User: How can an antibody grip a surface that mixes hydrophobic side chains with acids, amides and exposed backbone? The site lies on a Catovirus protein containing a GIY-YIG endonuclease superfamily domain.

Target: MENIIENQWSCYILKSLNPLYQNRTYVGSTNSVKRRIRQHNGNLTGGARATSIMRPNEFMCVLTGFPNKISALRCEWLLKHPNGTRKGNEKYSGIIGKINGVNYLLTQSEKWKLRSENCNIKIWIKEDLVGYLDINTFGNNIEVFLC

Starting Fv: VH: QVQLVQSGAEVKKPGSSVKVSCKASGGSFSDHPIGWVRQAPGQGLEWVGSVYPGNGATNYARKFQGRVTITADKSSNIAYMELTSLRFEDTAVYYCARIIYTGPTPDNPSFGIYIDVWGQGTTVTVSS VL: QSALTQPPSASGSPGQSVTISCTGTYNIFGKHNLVSWYQQHAGKVPKLMIFEDSKRPSGVPDRFSGSKSGNTASLTVSGLQAEDEADYYCSSLDIRRNRIVFGGGTKLTVL

Here is the predicted structure of the unmutated complex.
Amino acid sequence: MENIIENQWSCYILKSLNPLYQNRTYVGSTNSVKRRIRQHNGNLTGGARATSIMRPNEFMCVLTGFPNKISALRCEWLLKHPNGTRKGNEKYSGIIGKINGVNYLLTQSEKWKLRSENCNIKIWIKEDLVGYLDINTFGNNIEVFLC
Amino acid sequence: QVQLVQSGAEVKKPGSSVKVSCKASGGSFSDHPIGWVRQAPGQGLEWVGSVYPGNGATNYARKFQGRVTITADKSSNIAYMELTSLRFEDTAVYYCARIIYTGPTPDNPSFGIYIDVWGQGTTVTVSS
Amino acid sequence: QSALTQPPSASGSPGQSVTISCTGTYNIFGKHNLVSWYQQHAGKVPKLMIFEDSKRPSGVPDRFSGSKSGNTASLTVSGLQAEDEADYYCSSLDIRRNRIVFGGGTKLTVL
Repeated sequence: MENIIENQWSCYILKSLNPLYQNRTYVGSTNSVKRRIRQHNGNLTGGARATSIMRPNEFMCVLTGFPNKISALRCEWLLKHPNGTRKGNEKYSGIIGKINGVNYLLTQSEKWKLRSENCNIKIWIKEDLVGYLDINTFGNNIEVFLC
Repeated sequence: QVQLVQSGAEVKKPGSSVKVSCKASGGSFSDHPIGWVRQAPGQGLEWVGSVYPGNGATNYARKFQGRVTITADKSSNIAYMELTSLRFEDTAVYYCARIIYTGPTPDNPSFGIYIDVWGQGTTVTVSS
Repeated sequence: QSALTQPPSASGSPGQSVTISCTGTYNIFGKHNLVSWYQQHAGKVPKLMIFEDSKRPSGVPDRFSGSKSGNTASLTVSGLQAEDEADYYCSSLDIRRNRIVFGGGTKLTVL
């Protein structure tokens, strides 16, 4: 994730490296991925209670290329609510489930397609997770980077 | 058994357009991308682009972007490739192809894509 | 220039074994990116011979085998027969651009 350009709005997914929370994830957005991970891991103030419990955290997937903050926040909301409900869904929970949410968002969600059609989205993803992306359904507007 | 049947040979002048069809039978059309691969005389295989019929998303090789349009009609199970502003170097056999994605499982992290079915090819000749 | 490098030619006598290489960068092959192989006789449509590094479709003889180690995939044709004379292409996924990439092809000659 070190090659992600700072001062761009991104939507990110953290996974826990704590053995007690092996499948725990967190979705957020930021304009500074370097500062945000330090906040979540307690090196800086301003983290989240949900991520403090599952420390240490690492980025498993980061989406960049949003035209503005609002688009990134909408991506964050849609990844938290992939079927349009406030309640969680086990299909989209956990490490693999969050990648399923990314696939749905980018390829099948009309809410995202109407908002993102002029965006060139870059997906920064861990190599051991990249195979779970539905790459065969992506168009030219999506690039995938291993990290 | 999946089969891909393409439209017949075309002879075109420079600057014109060609539209090649690819009809799929014997399988699920919406679940797999349909790709286009061309081969100029004496040359290797060259990727042109693809469409995913399920959502209409297209992916074109940079060389063809701006000149190619690839579409799929789910109601008829036909994919199309249209190439415009034809040049002499566009003379080739154009193949449609069904693309299969292999995803990881808990026991096997490997992933990839391959072509399991090829169309018979459509010869496009650009000459004056 | 193809991102997958194959020798332009290979040859062998009937009954011998021939191995065709396909070399990619880490960005193409990585640890987990699968390779496929296609056979094309002159004037004919390509045919899938190997998928998922080493699997054979139904109807492909078991004298065709595939493997991958590091950044090099290999197609081995054992018990070489006259009908094996063809062009052979490797192929894989370009992960960044979401598209198929082909090697330049290897012409196999049976002596």

Expert: It has to cover the nonpolar parts while giving buried polar groups partners to replace water. Every structure and binding effect here is computed, not measured. H: and L: mark the antibody's heavy and light chains, target residues have no prefix, and numbering is sequential along each chain.

User: The first step changes H:Tyr52 to Phe and H:Ile99 to Val. What happens?

Expert: The pair outperforms the start in silico and becomes the current lead. Either ring rests against Thr137, and neither H:Ile99 nor valine steadily touches the target. H:Asn59 gains contact with Gly139, but the contacts offer no clear explanation.

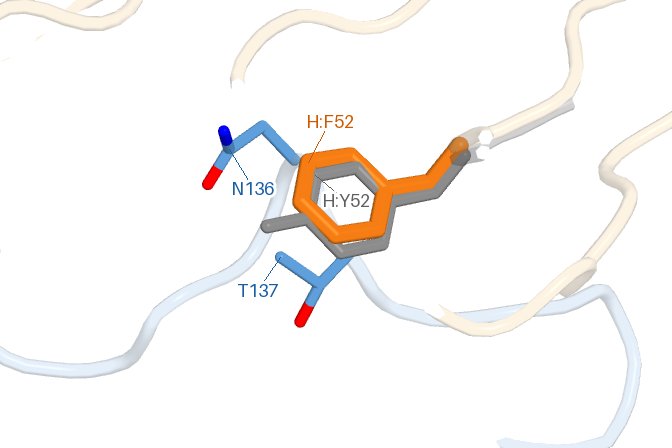
H:Tyr52 to Phe beside Asn136 and Thr137, with the old side chain gray, the new one orange and target residues blue. These views use one predicted model apiece and draw its polar contacts as dashes; only those that persist from model to model count as bonds in the text.

User: What about H:Gly103 to Lys?

Expert: It is predicted to bind better and is kept. Glycine only grazes Gly131, whereas lysine forms a salt bridge with Asp134 and hydrogen bonds to Asn136 and the Leu133 backbone. Pairing with the acid probably helps outweigh the backbone bonds that H:Tyr101 loses.

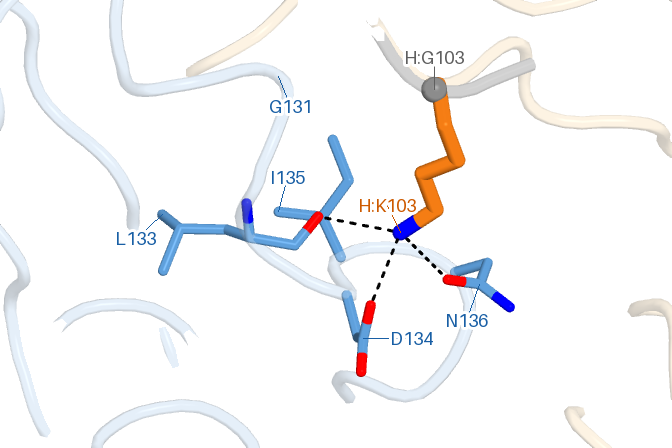
H:Gly103 to Lys near Leu133, Asp134 and Asn136.

User: And H:Asn59 to Gly with L:Ile95 to Met?

Expert: This underperforms the current lead by a wide margin in silico. Glycine gives up a light touch on Phe138 through Asn140, while methionine keeps Val130 but trades Val144 for Ile135. A looser backbone or a poorer hydrophobic fit could be responsible.

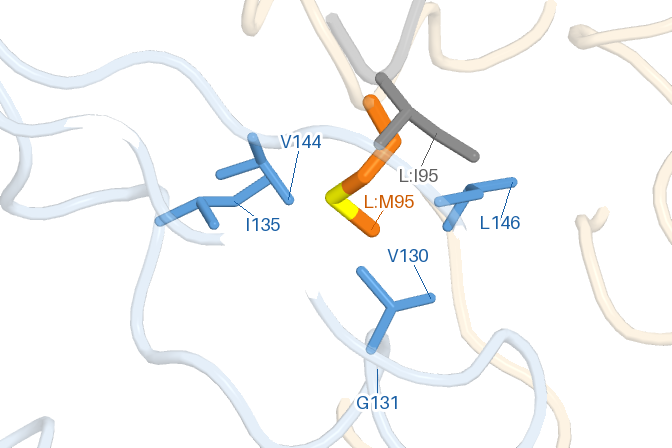
L:Ile95 to Met among Val130, Ile135 and Val144.

User: How does L:Gly30 to Asn fare?

Expert: Predicted binding is about the same, so glycine stays. Asparagine lies against Glu127, which glycine only brushes, but the closer contact apparently adds little.

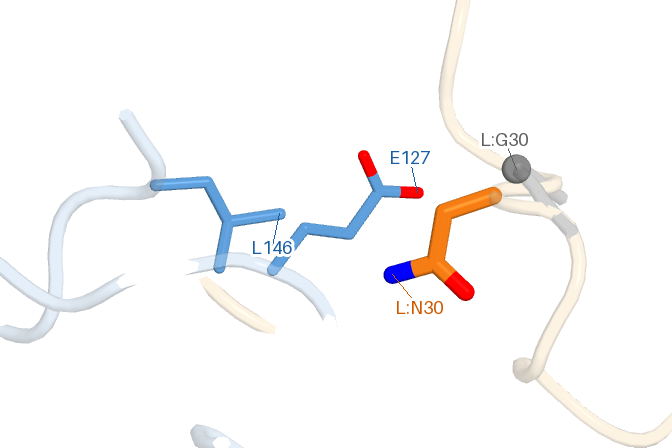
L:Gly30 to Asn with Glu127 and Leu146.

User: What of H:Phe52 to Met with L:Asn98 to Phe?

Expert: The pair is predicted to bind far worse and is dropped. Methionine scarcely reaches Thr137, where the ring sits. L:Phe98 touches Ile135 and Asn136, but its side chain cannot replace asparagine's hydrogen bond to the Ile135 backbone. Either loss may matter.

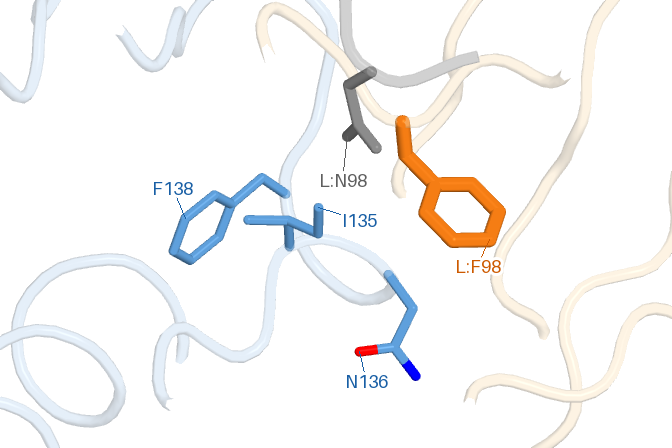
L:Asn98 to Phe beside Ile135, Asn136 and Phe138.

User: And H:Phe52 to Asp with H:Phe111 to Asn?

Expert: In silico, this step underperforms heavily. H:Asp52 loses Thr137, and H:Asn111 only skims Val130 and Gly131, which phenylalanine covers. Small polar groups seem poor substitutes for at least one of these broad rings, and both rings stay.

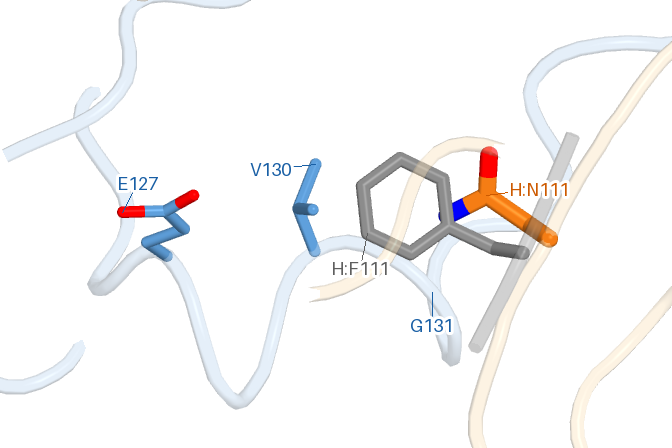
H:Phe111 to Asn near Val130 and Gly131.

User: What follows from H:Pro104 to His with L:Arg96 to Lys?

Expert: Predicted binding hardly moves, and neither is kept. Histidine retains proline's contacts with Gly131 and Tyr132, and lysine lies against Phe145 as arginine does. New contacts elsewhere with Glu127 and Asp128 may offset the loss of the H:Lys103 salt bridge.

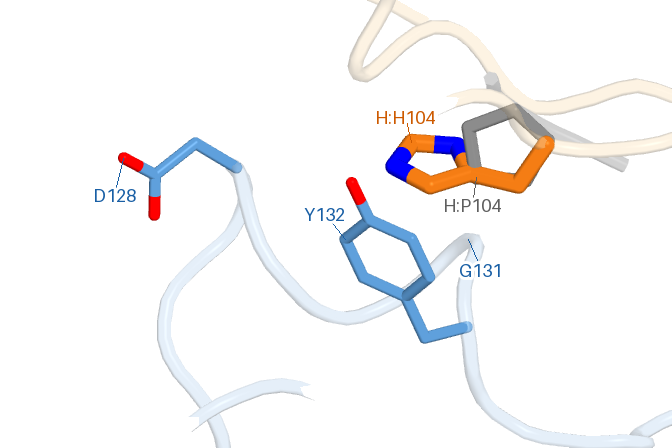
H:Pro104 to His with Asp128, Gly131 and Tyr132.

User: Suppose H:Pro104 to His comes with H:Pro33 to Ala instead?

Expert: That roughly ties the current lead in silico and is left behind. Histidine adds a hydrogen bond to Tyr132, while alanine loses proline's contact with Asn136, so gains and losses may cancel.

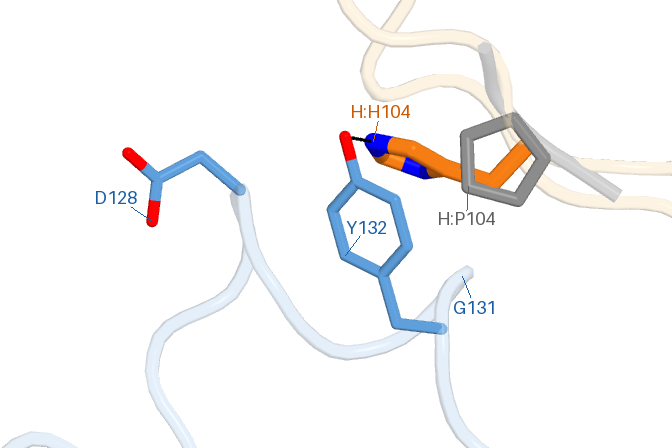
H:Pro104 to His beside Gly131 and Tyr132.

User: How about H:Phe52 to Tyr with H:Pro106 to Phe?

Expert: Predicted binding is essentially unchanged, so the current lead stands. Tyrosine meets Thr137 as phenylalanine does, suggesting the hydroxyl matters little. H:Pro106 only grazes Tyr132, and its replacement finds no lasting partner.

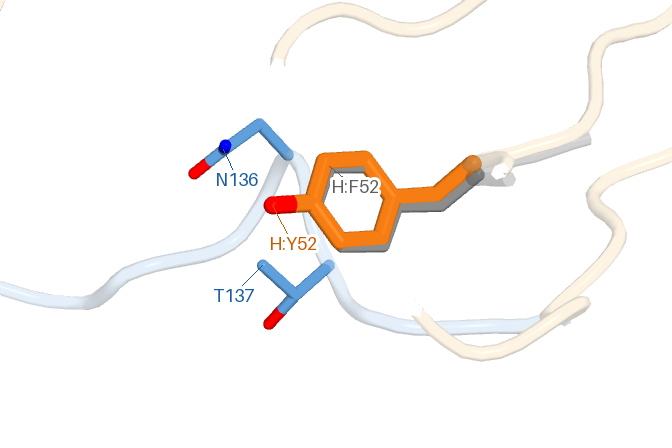
H:Phe52 to Tyr beside Asn136 and Thr137.

User: And H:Pro33 to Thr with H:Asn59 to Thr?

Expert: The design comes out about level in silico, and neither mutation is kept. H:Thr33 loosens the contact with Asn136, while H:Thr59 settles against Gly139, which asparagine only brushes.

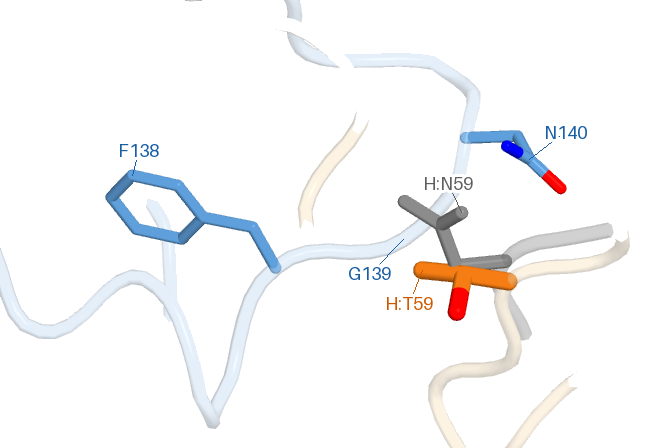
H:Asn59 to Thr near Phe138, Gly139 and Asn140.

User: What about H:Pro33 to Ala with H:Tyr101 to Gln?

Expert: Together they are predicted to bind better, giving a new current lead. Alanine keeps the Asn136 contact here. Where tyrosine leans on Ile135 and Asn136, glutamine lies against Asp134 and Ile135 and hydrogen bonds to the backbones of Leu133 and Ile135. Its flexible amide, both donor and acceptor, plausibly suits exposed backbone, though neither mutation is tested alone.

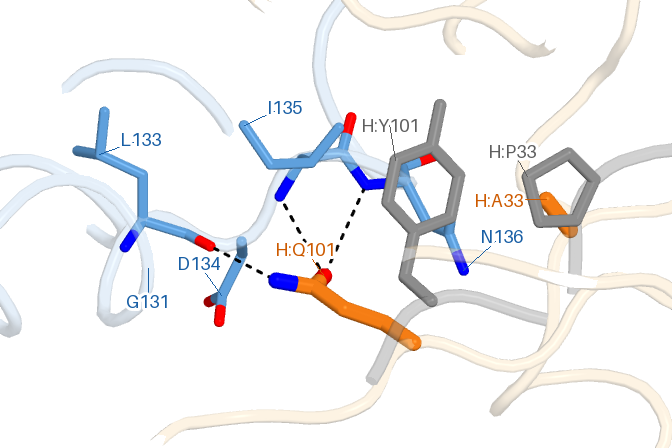
H:Tyr101 to Gln and H:Pro33 to Ala around Leu133 through Asn136.

User: How do H:Asn55 to Leu and H:Ile113 to Val fare?

Expert: They leave predicted binding much the same and are not adopted. Leucine exchanges hydrogen bonds to the Thr107 and Thr137 backbones for packing against Gln108 and Thr137, perhaps an even trade. Valine loses only a faint touch on Asn136.

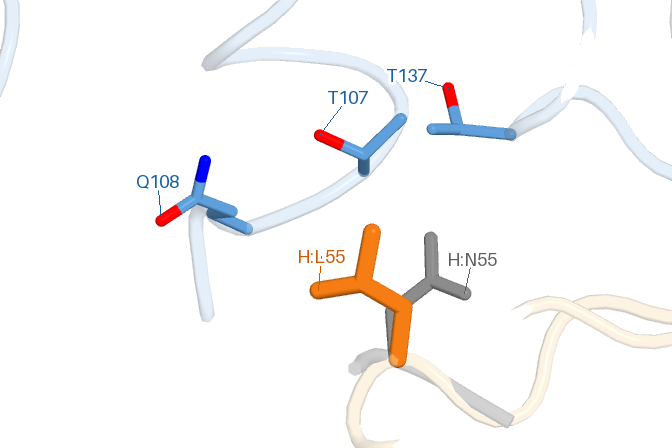
H:Asn55 to Leu with Thr107, Gln108 and Thr137.

User: And L:Leu93 to Glu?

Expert: It is predicted to bind far worse, so leucine stays. Both side chains touch Ile135, but glutamate brings a charge to a hydrophobic surface, where shedding water is probably costly. Nearby, L:Ile95 loses Leu146, L:Asn98 loses Phe138, and L:Arg96 loses its backbone bond with Val144.

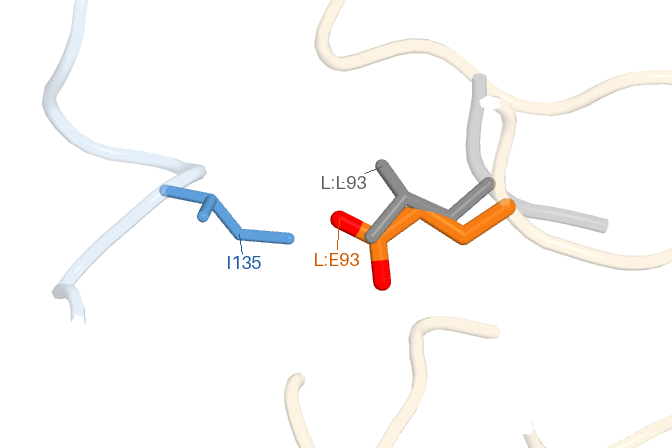
L:Leu93 to Glu beside Ile135.

User: What of H:Ile100 to Asn with H:Ile113 to Arg?

Expert: This step greatly underperforms in silico and is discarded. Both isoleucines only skim Asn136; arginine now presses against it, while H:Asn100 makes no steady contact. H:Gln101 loses its bonds to Leu133 and Ile135, suggesting that one or both isoleucines support the loop's shape.

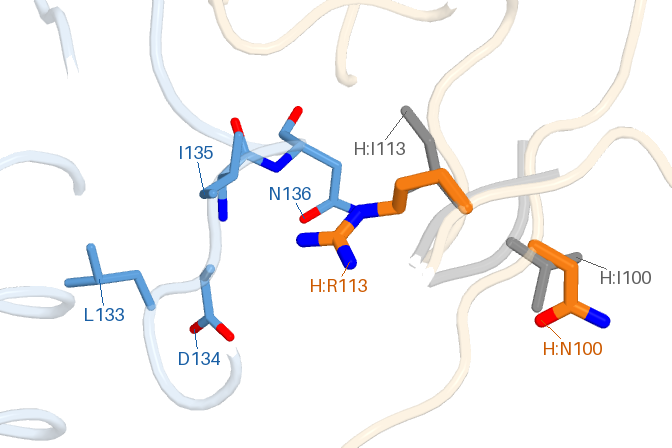
H:Ile113 to Arg and H:Ile100 to Asn near Leu133 through Asn136.

User: How about H:Thr105 to Asp with L:Ile95 to Trp?

Expert: The pair is predicted to bind worse and is set aside. Aspartate grazes Tyr132 as threonine does, and tryptophan keeps isoleucine's partners, Val144 and Leu146. L:Arg96 loses its packing against Glu143, but the contacts leave the cause unclear.

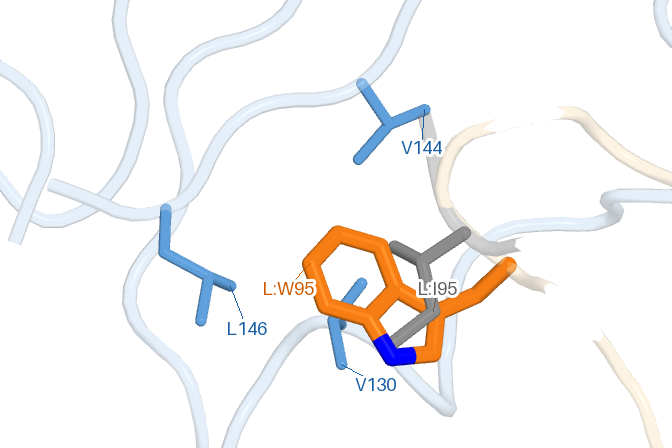
L:Ile95 to Trp among Val130, Val144 and Leu146.

User: And H:Gln101 to Tyr with L:Arg96 to Trp?

Expert: This underperforms the current lead in silico, and neither is kept. Tyrosine bonds to the backbone at Gly131 and Leu133 instead of Leu133 and Ile135. Tryptophan forfeits arginine's Glu143 salt bridge and Val144 backbone bond, and only brushes Phe145. Either mutation could contribute.

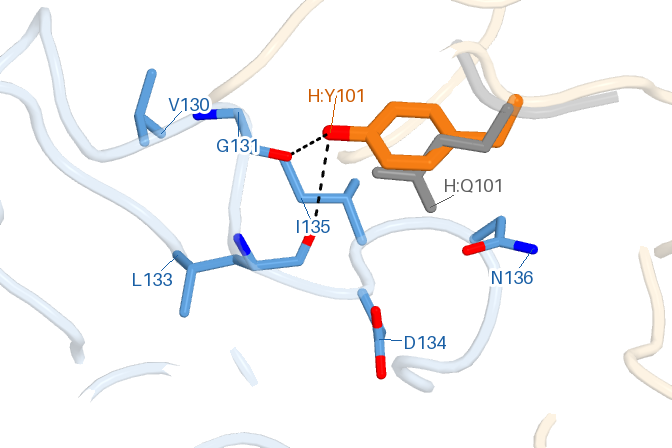
H:Gln101 to Tyr near Gly131, Leu133, Ile135 and Asn136.

User: Which design is best overall?

Expert: The one carrying H:Pro33 to Ala, H:Tyr52 to Phe, H:Ile99 to Val, H:Tyr101 to Gln and H:Gly103 to Lys. It is predicted to bind far better than the start, with a confidently modelled interface.

Final Fv: VH: QVQLVQSGAEVKKPGSSVKVSCKASGGSFSDHAIGWVRQAPGQGLEWVGSVFPGNGATNYARKFQGRVTITADKSSNIAYMELTSLRFEDTAVYYCARVIQTKPTPDNPSFGIYIDVWGQGTTVTVSS VL: QSALTQPPSASGSPGQSVTISCTGTYNIFGKHNLVSWYQQHAGKVPKLMIFEDSKRPSGVPDRFSGSKSGNTASLTVSGLQAEDEADYYCSSLDIRRNRIVFGGGTKLTVL

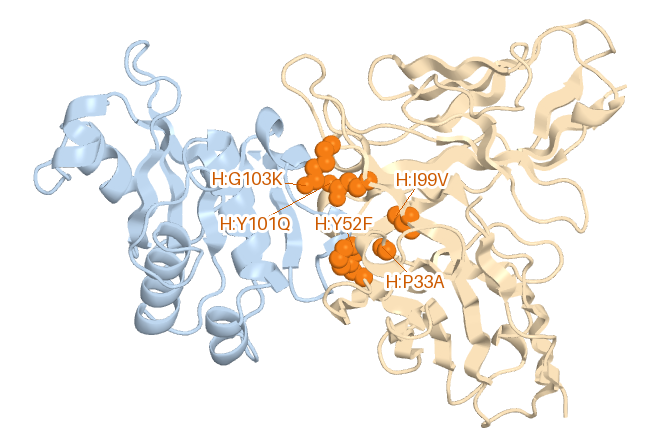
The whole final complex, with the target pale blue, the binder pale orange and side chains that differ from the start as orange spheres.

User: So what does this target want from a binder?

Expert: The predictions favor polar partners along Leu133 to Ile135: a positive charge at H:103 for Asp134 and, less certainly, an amide at H:101 for the backbone. Around them, they favor nonpolar cover, most clearly L:Leu93 on Ile135. Paired mutations also point to aromatic rings at H:52 against Thr137 and H:111 against Val130 and Gly131, with L:Ile95 on Val144 and Leu146, a basic residue at L:96 near Glu143, and a backbone-bonding amide at L:98.

The clearest thing to avoid is an acid at L:93. With less certainty about individual causes, the predictions also disfavor removing those rings, replacing L:Ile95 with a longer or bulkier side chain, putting large aromatics at L:96 or L:98, and making H:Ile100 and H:Ile113 polar together.